Target sequence, an AdoMet activation domain-containing protein from Desulfonema: MEILKNIPIELTPREVMASLSQGKRDPSWMIEPAEKAVEMARDLWEPLIIYDWLRVDGVDGENVNVASDNPGHSVSLHMGPHAGLTEKAEMALVSINSIGEKLDEKVRELNQSGETLLGYLLDSVGVMALSKVGDAASALAEKEAEERGWGVGARLSPGSLVGWPVEGQHQLCGLLPMEKAGLELNSGGIIIPFKSASGFIGMGPEYKSAKVGSVCKFCMHKETCWRRKKNHGEQ

Starting binder sequence, a nanobody (VHH): QVQLQESGGGLVQAGGSLRLSCVASGRSISTMQMVWFRQAPGKERKFVAAIRGELLFYAESVKGRFTISRDNAKNTVHLQMNSLKPEDTAVYYCHSIDYPSFEHYWGKGTQVTVSS

Predicted complex (target, then binder):
């Protein structure tokens, strides 16, 4: 088990505007507020990753059997109908990444003061910062797999993967001593601070990709995701 | 699978009211950020209002006139639009960010037309 802090986050106002406009031309009304939100956020985020390595002992139907070297450590994760995505795994990274609470505290202050556009943009910057900290966690898995001559699977999370509901956070996050990182899980399966995310990344010699991918084809949002385009990019 | 469907648009006279709804299917909106955007013909898409947990956000141009709310039991987000003005004429889009995946989803939009 390791805790990482001081993870660099590079985020530009253009990236913020592009994510909200679906890659279209940057809205002119957003330029100055987005610059302000990004500058403000740099003093507010508190990046952190807590992670550990699991042995993957196999897949049984919708369950993934995992073990840690720490005490009390065989768990059958109820991952749901797509548990087979991990059948090639011999090892996995379990992680939680967070940007802390300070940014959300500032968002609430801005909302209460009536600066709600800036608050919205700052909240959106926080979401993107959390994703970039998640990319650092994926890089840990990619590096470990590369050193072994292995590939990696996609990042899987309760509440994201079809058939793995948010309640699965209790099992997955329970594999980490969250309190040592100042993190906790409420009864509804929500990580505190709120801008925190869990992940499971399988690895092994039978995975073909060196890079952690997405599960768009198995995402609960597949039908409405704008990234899923019928014929764009075709010549 | 998550789908977003807007409804409640239409033609209304200035000073009137409309209530837009965005029904999400496939996932609970309680774990999502739900946003209304609008786009007038030939103009940029603009933020209108958002809800995340208990946090409410409004564009300055709609503050005091529009109210965003949600009904978790019906998996629906509403935009109550009062004191409508001709400049509120646009296609209104529902948008969501899914946690923890951080994927973005858009509805197809509903037309609001405010006549003077």

The site centres on a helical stretch of the target running from Asp104 to Leu130, where Tyr120 and Val127 flank the acidic Asp123. The target's loops around Gly159 and Phe194 meet the binder's CDRs, and the region around target Trp29 meets the framework. Numbering is sequential along each chain and follows no antibody scheme.

All structures and binding outcomes here are computed, and none is measured. A script chooses each swap and applies it to the incumbent, the best design so far.

Design 1 makes p.Tyr99Ile in CDR3, where the tyrosine rests against target Val127 and Phe194. The modelled interface improves greatly, and this design becomes the incumbent. Ile99 keeps both partners, while hydrogen bonds appear from binder Gln33 to target Ser124 and from the binder's Pro100 backbone to target Arg155. A compact aliphatic side chain probably suits this hydrophobic patch and lets its neighbours settle.

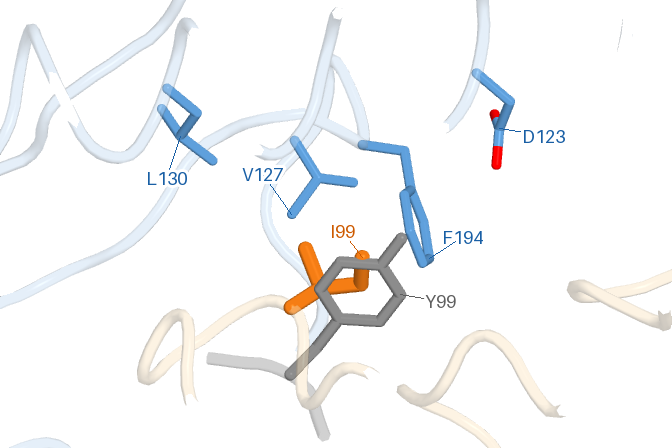
The p.Tyr99Ile swap, old side chain in gray and new in orange, with target Asp123, Val127, Leu130 and Phe194 in blue. Dashes in these pictures mark polar contacts in a single prediction; the description keeps to bonds found in a majority of the models.

Design 2 tries p.Phe102Ile, replacing a CDR3 ring that lies on target Leu130 and Ser131. The swap is expected to hurt badly and is dropped. Ile102 reaches only Ser131, and the binder's Pro100 backbone loses its bond to target Arg155. The branched side chain may fit this spot poorly and disturb the loop.

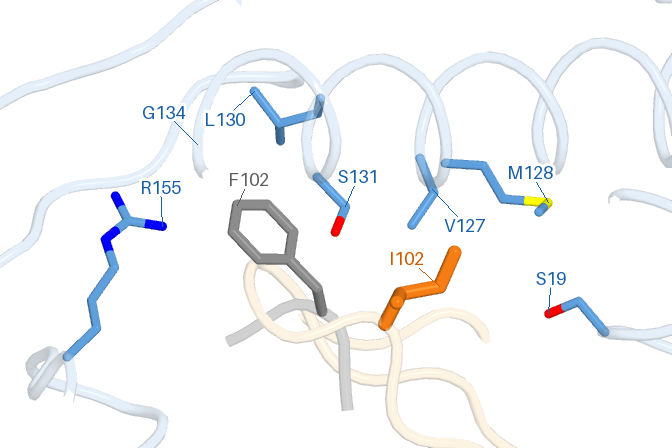
The p.Phe102Ile swap beside target Val127, Leu130, Ser131 and Arg155.

Design 3 carries p.His104Asn at a CDR3 position that leans on target Ser19. The modelled interface holds steady, and the incumbent stays. Asn104 hydrogen-bonds to the same serine, plausibly an even trade for the packing. The bond from binder Pro100 to target Arg155 disappears here too, so its loss alone is unlikely to explain design 2.

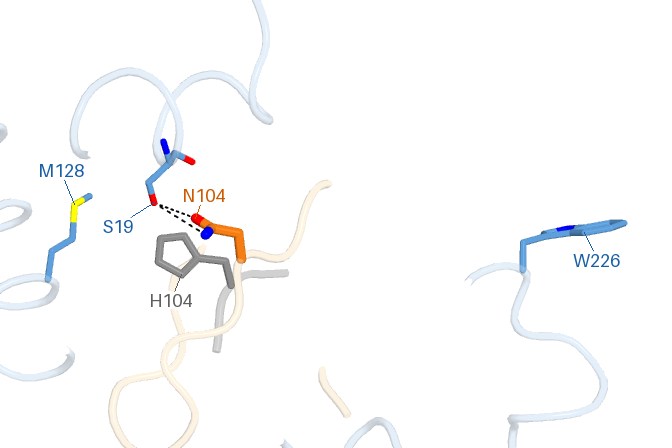
The p.His104Asn swap with target Ser19, Met128 and Trp226.

Design 4 introduces p.Ser101Asn in CDR3, where the serine only grazes target Ser160. The modelled interface deteriorates, so serine is retained. Asn101 does form a hydrogen bond to Ser160, and the contacts leave the decline unexplained. One possibility is that the larger amide costs more to accommodate than its bond repays.

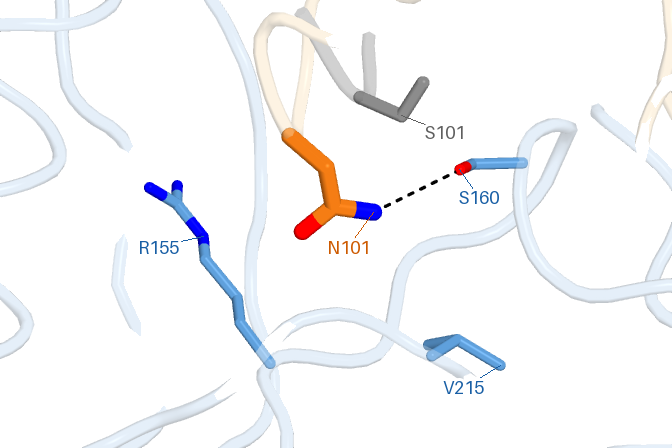
The p.Ser101Asn swap near target Arg155, Ser160 and Val215.

In design 5, p.Asp98Val replaces a CDR3 aspartate that hydrogen-bonds to target Ser160. This is expected to hurt severely and is not kept. Val98 cannot make that bond and merely brushes target Gly159. The binder also loses the bonds gained in design 1 and the contact of its Phe102 with target Ser131. The spread of losses suggests that the aspartate holds CDR3 in position.

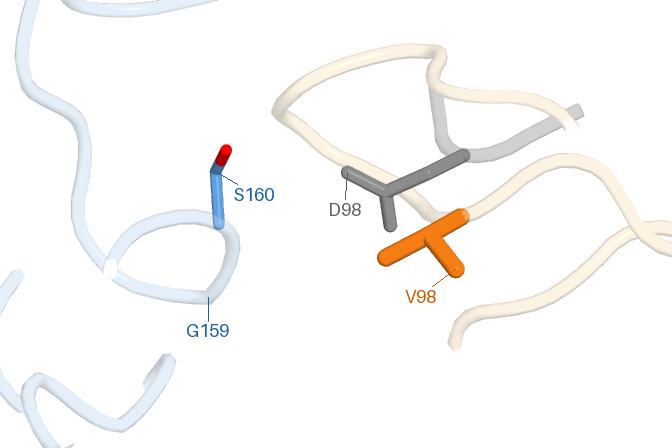
The p.Asp98Val swap next to target Gly159 and Ser160.

Design 6 makes p.Phe57Tyr in CDR2, where the ring sits among target Val107, Asn111, Gly119 and Tyr120. The modelled interface deteriorates sharply, leaving the incumbent in place. Tyr57 keeps those neighbours and adds packing and a hydrogen bond with target Asp123, but the binder shifts. Its Arg52 stops packing against Asp123, its Ile99 leaves target Phe194, and its Pro100 lets go of target Arg155. Making room for the hydroxyl seems to cost more than the new bond offers.

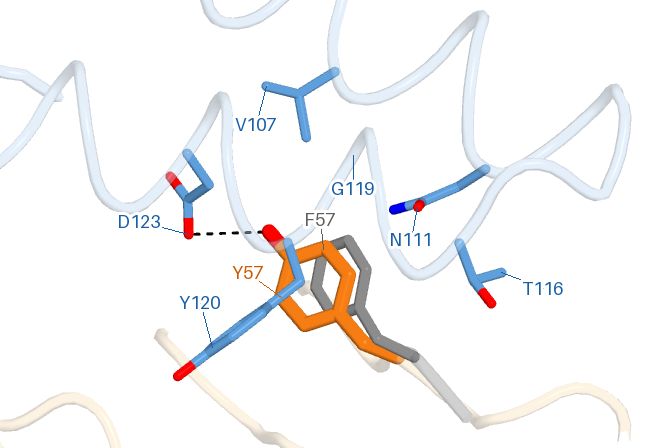
The p.Phe57Tyr swap among target Val107, Asn111, Gly119, Tyr120 and Asp123.

Design 7 applies p.Pro100Ala to the CDR3 residue whose backbone bonds to target Arg155. The swap is expected to help, and it joins Ile99 in the incumbent. Ala100 preserves that bond, and binder Phe102 now reaches target Gly134, although the binder's Arg27 and Lys63 lose bonds to the target backbone and its Arg52 packs less closely. Removing the proline ring may let the loop relax against the surface.

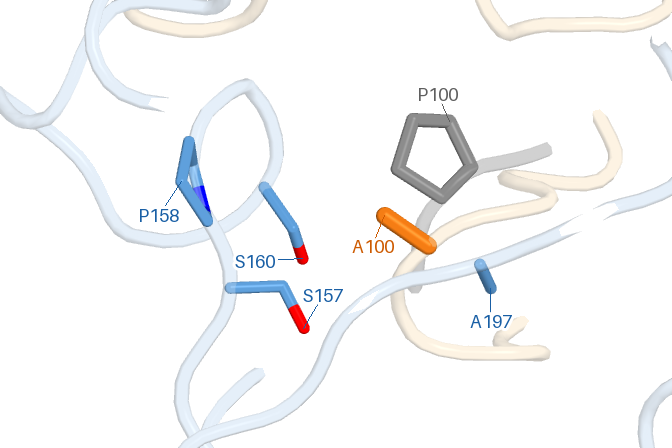
The p.Pro100Ala swap with target Ser157, Pro158, Ser160 and Ala197.

Design 8 tests p.Ser101Asn on the new incumbent, in which the serine hydrogen-bonds to target Ser160. The modelled interface deteriorates again, and the swap is discarded. Asn101 bonds to the same partner, so it appears to add bulk without offering anything new.

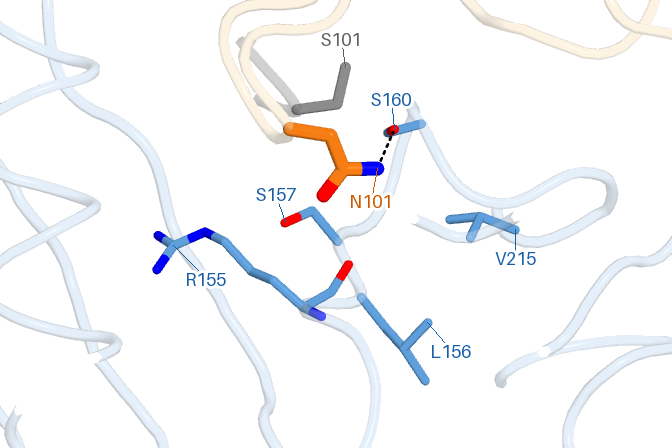
The p.Ser101Asn swap alongside target Arg155, Leu156, Ser157, Ser160 and Val215.

Design 9 brings p.Leu55Ile to CDR2, where the leucine lies against target Arg108. It is expected to hurt, so leucine remains. Ile55 touches target Val107 as well as Arg108, but binder Gln33 loses its hold on target Tyr120 and Ser124, and binder Arg27 loses a bond to target Ser160. Binder Arg45 also comes close to the like-charged target Lys24. These distant changes may outweigh the local gain.

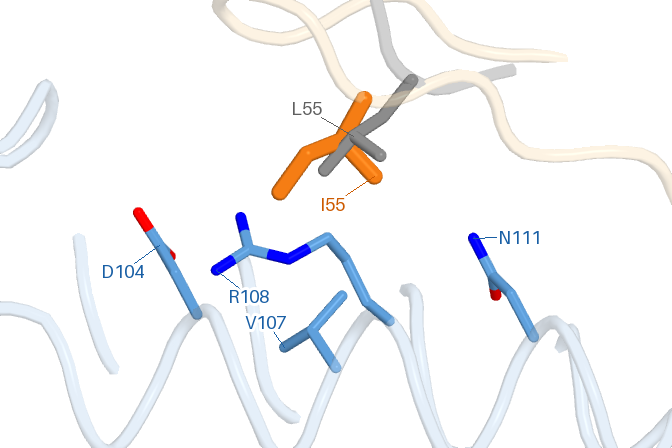
The p.Leu55Ile swap facing target Asp104, Val107, Arg108 and Asn111.

Design 10 makes p.Gln33Ser in CDR1. The glutamine rests on target Tyr120 and hydrogen-bonds to target Asp123 and Ser124. The modelled interface deteriorates, and the incumbent stands. Ser33 makes only glancing contact with Asp123, most likely because it is too short to carry its polar group to the helix.

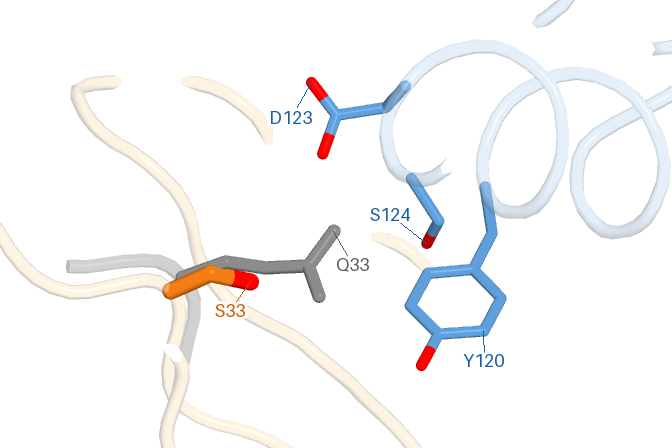
The p.Gln33Ser swap opposite target Tyr120, Asp123 and Ser124.

Design 11 tries p.Ser101Ile at the serine bonded to target Ser160. This swap is expected to hurt and is left behind. Ile101 touches Ser160 without bonding to it, and among other losses binder Ile99 parts from target Phe194. Together with the asparagine results, this points to a preference for a small polar side chain.

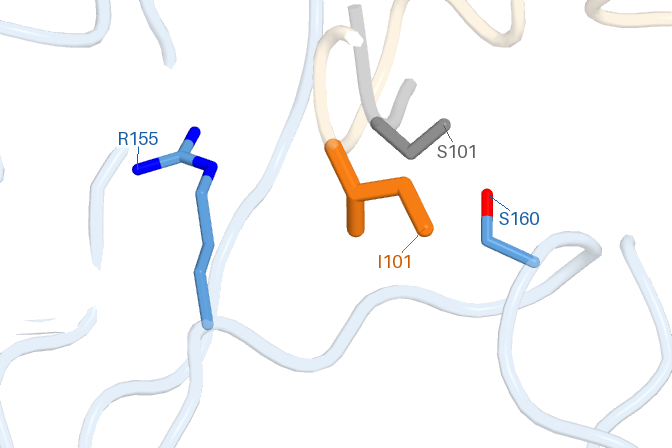
The p.Ser101Ile swap by target Arg155 and Ser160.

In design 12, p.Phe57Leu replaces the ring that now contacts target Val107, Asn111, Gly119, Tyr120 and Asp123. The modelled interface deteriorates steeply, and phenylalanine stays. Leu57 keeps all those partners except Gly119, while binder Gln33 loses target Tyr120 and Ser124, and binder Arg45 loses its bond to target Gln22. A glycine leaves a shallow hollow on a helix that a flat ring can cover. Leucine apparently underfills this space, whereas tyrosine seems too long for it.

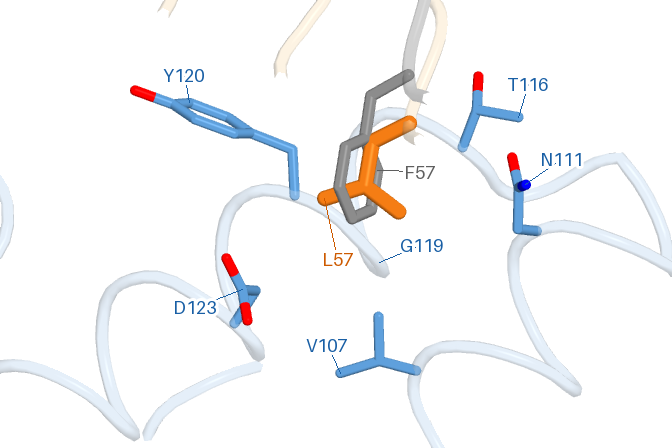
The p.Phe57Leu swap among target Val107, Asn111, Gly119, Tyr120 and Asp123.

Design 13 carries p.Thr31Gly in CDR1, where the threonine skims target Val166, Ile190 and Phe194. It is expected neither to help nor to hurt, and it is not adopted. Gly31 retains only a faint contact with Phe194, and binder Arg27 moves its bonding from target Ser160 to Gly159. The threonine side chain probably contributes little.

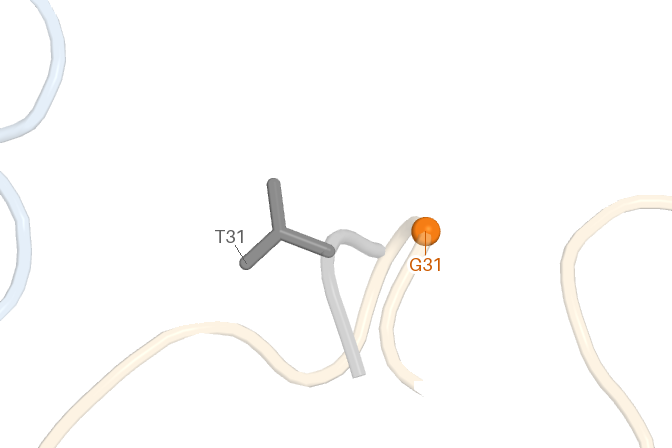
The p.Thr31Gly swap, with the old binder laid onto the new pose and no target residue near enough to draw.

Design 14 makes p.Arg52Ser in CDR2. The arginine forms salt bridges with target Asp104 and Asp123 and lies against target Phe194, close to the positive charge of target Lys195. The modelled interface improves, and the swap enters the incumbent alongside Ile99 and Ala100. Ser52 hydrogen-bonds to Asp123, binder Ser28 gains contact with target Gly159, and binder Leu55 reaches target Val107, though some other contacts lapse. Relief from crowding and from repulsion by Lys195 may be worth more than the salt bridges.

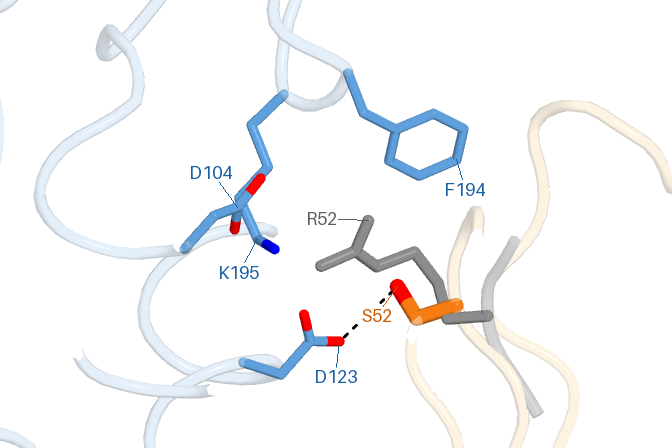
The p.Arg52Ser swap with target Asp104, Asp123, Phe194 and Lys195.

Design 15 returns to p.Leu55Ile, with the leucine now touching target Val107 and Arg108. The modelled interface is essentially unchanged, and leucine is kept. Ile55 has the same partners, while target Thr116 exchanges a backbone bond from binder Tyr58 for contact with binder Phe57. Compared with design 9, this suggests that the cost of isoleucine depends on the surrounding residues.

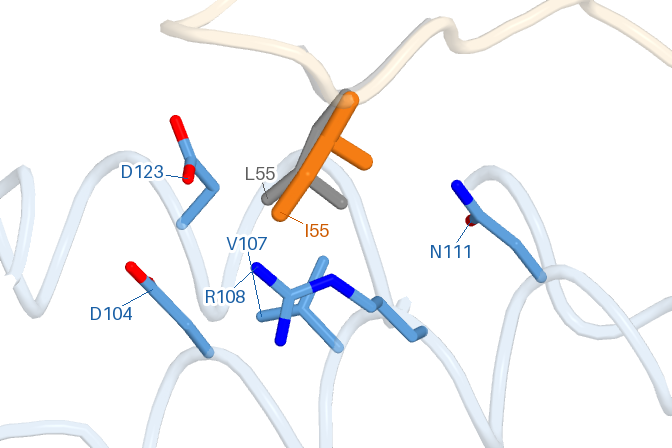
The p.Leu55Ile swap near target Asp104, Val107, Arg108, Asn111 and Asp123.

Design 16 applies p.Phe102Ser to the ring lying on target Leu130 and Ser131. The swap is expected to make little difference, and the incumbent stays. Ser102 gives up Leu130 but both touches and hydrogen-bonds to Ser131. That bond may compensate in a way isoleucine cannot, although the incumbent has also changed since design 2, so the comparison is imperfect.

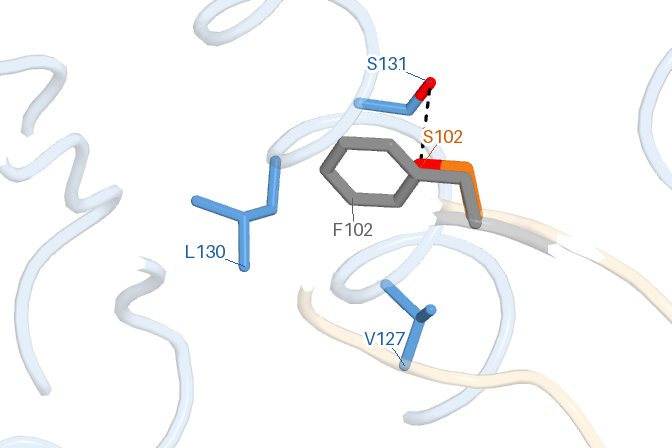
The p.Phe102Ser swap beside target Val127, Leu130 and Ser131.

Design 17 makes p.Ile97Leu in CDR3, where the isoleucine meets target Val127. The modelled interface neither improves nor deteriorates, and isoleucine remains. Leu97 meets the same valine, so either aliphatic shape seems adequate.

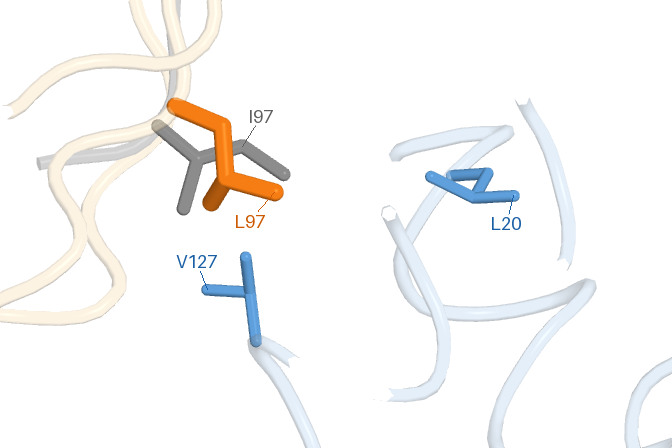
The p.Ile97Leu swap with target Leu20 and Val127.

The best overall is design 14, which combines p.Arg52Ser, p.Tyr99Ile and p.Pro100Ala. Its modelled interface improves greatly on the starting one and is predicted with confidence.

Final binder sequence: QVQLQESGGGLVQAGGSLRLSCVASGRSISTMQMVWFRQAPGKERKFVAAISGELLFYAESVKGRFTISRDNAKNTVHLQMNSLKPEDTAVYYCHSIDIASFEHYWGKGTQVTVSS

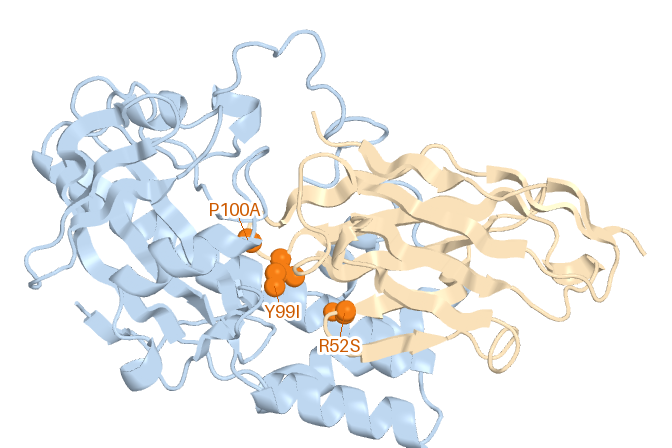
The whole final complex, with the target in pale blue, the binder in pale orange and the side chains that differ from the start as orange spheres.

The predictions favor a binder that fits closely along the target helix bearing Tyr120, Asp123 and Val127. They call for phenylalanine at binder position 57, over target Gly119, and for the reach of glutamine at position 33, bonding to target Asp123 and Ser124. At binder position 52 they prefer a small, neutral hydrogen-bonding residue to arginine. The framework contacts around target Trp29 persist, but no swap tests them.

In CDR3, the predictions favor a compact hydrophobic residue at 99 against target Val127 and Phe194, alanine over proline at 100, and Asp98 and Ser101 as polar partners for target Ser160. Binder positions 31, 97 and 104 tolerate the swaps tried, as 102 tolerates serine, while isoleucine at 55 is at best neutral. The binder changes to avoid are tyrosine or leucine at 57, valine at 98, isoleucine at 102, a shorter side chain at 33 and a larger one at 101. An added hydrogen bond is no guarantee of better predicted binding here, and it is best judged together with what happens to the neighbouring contacts.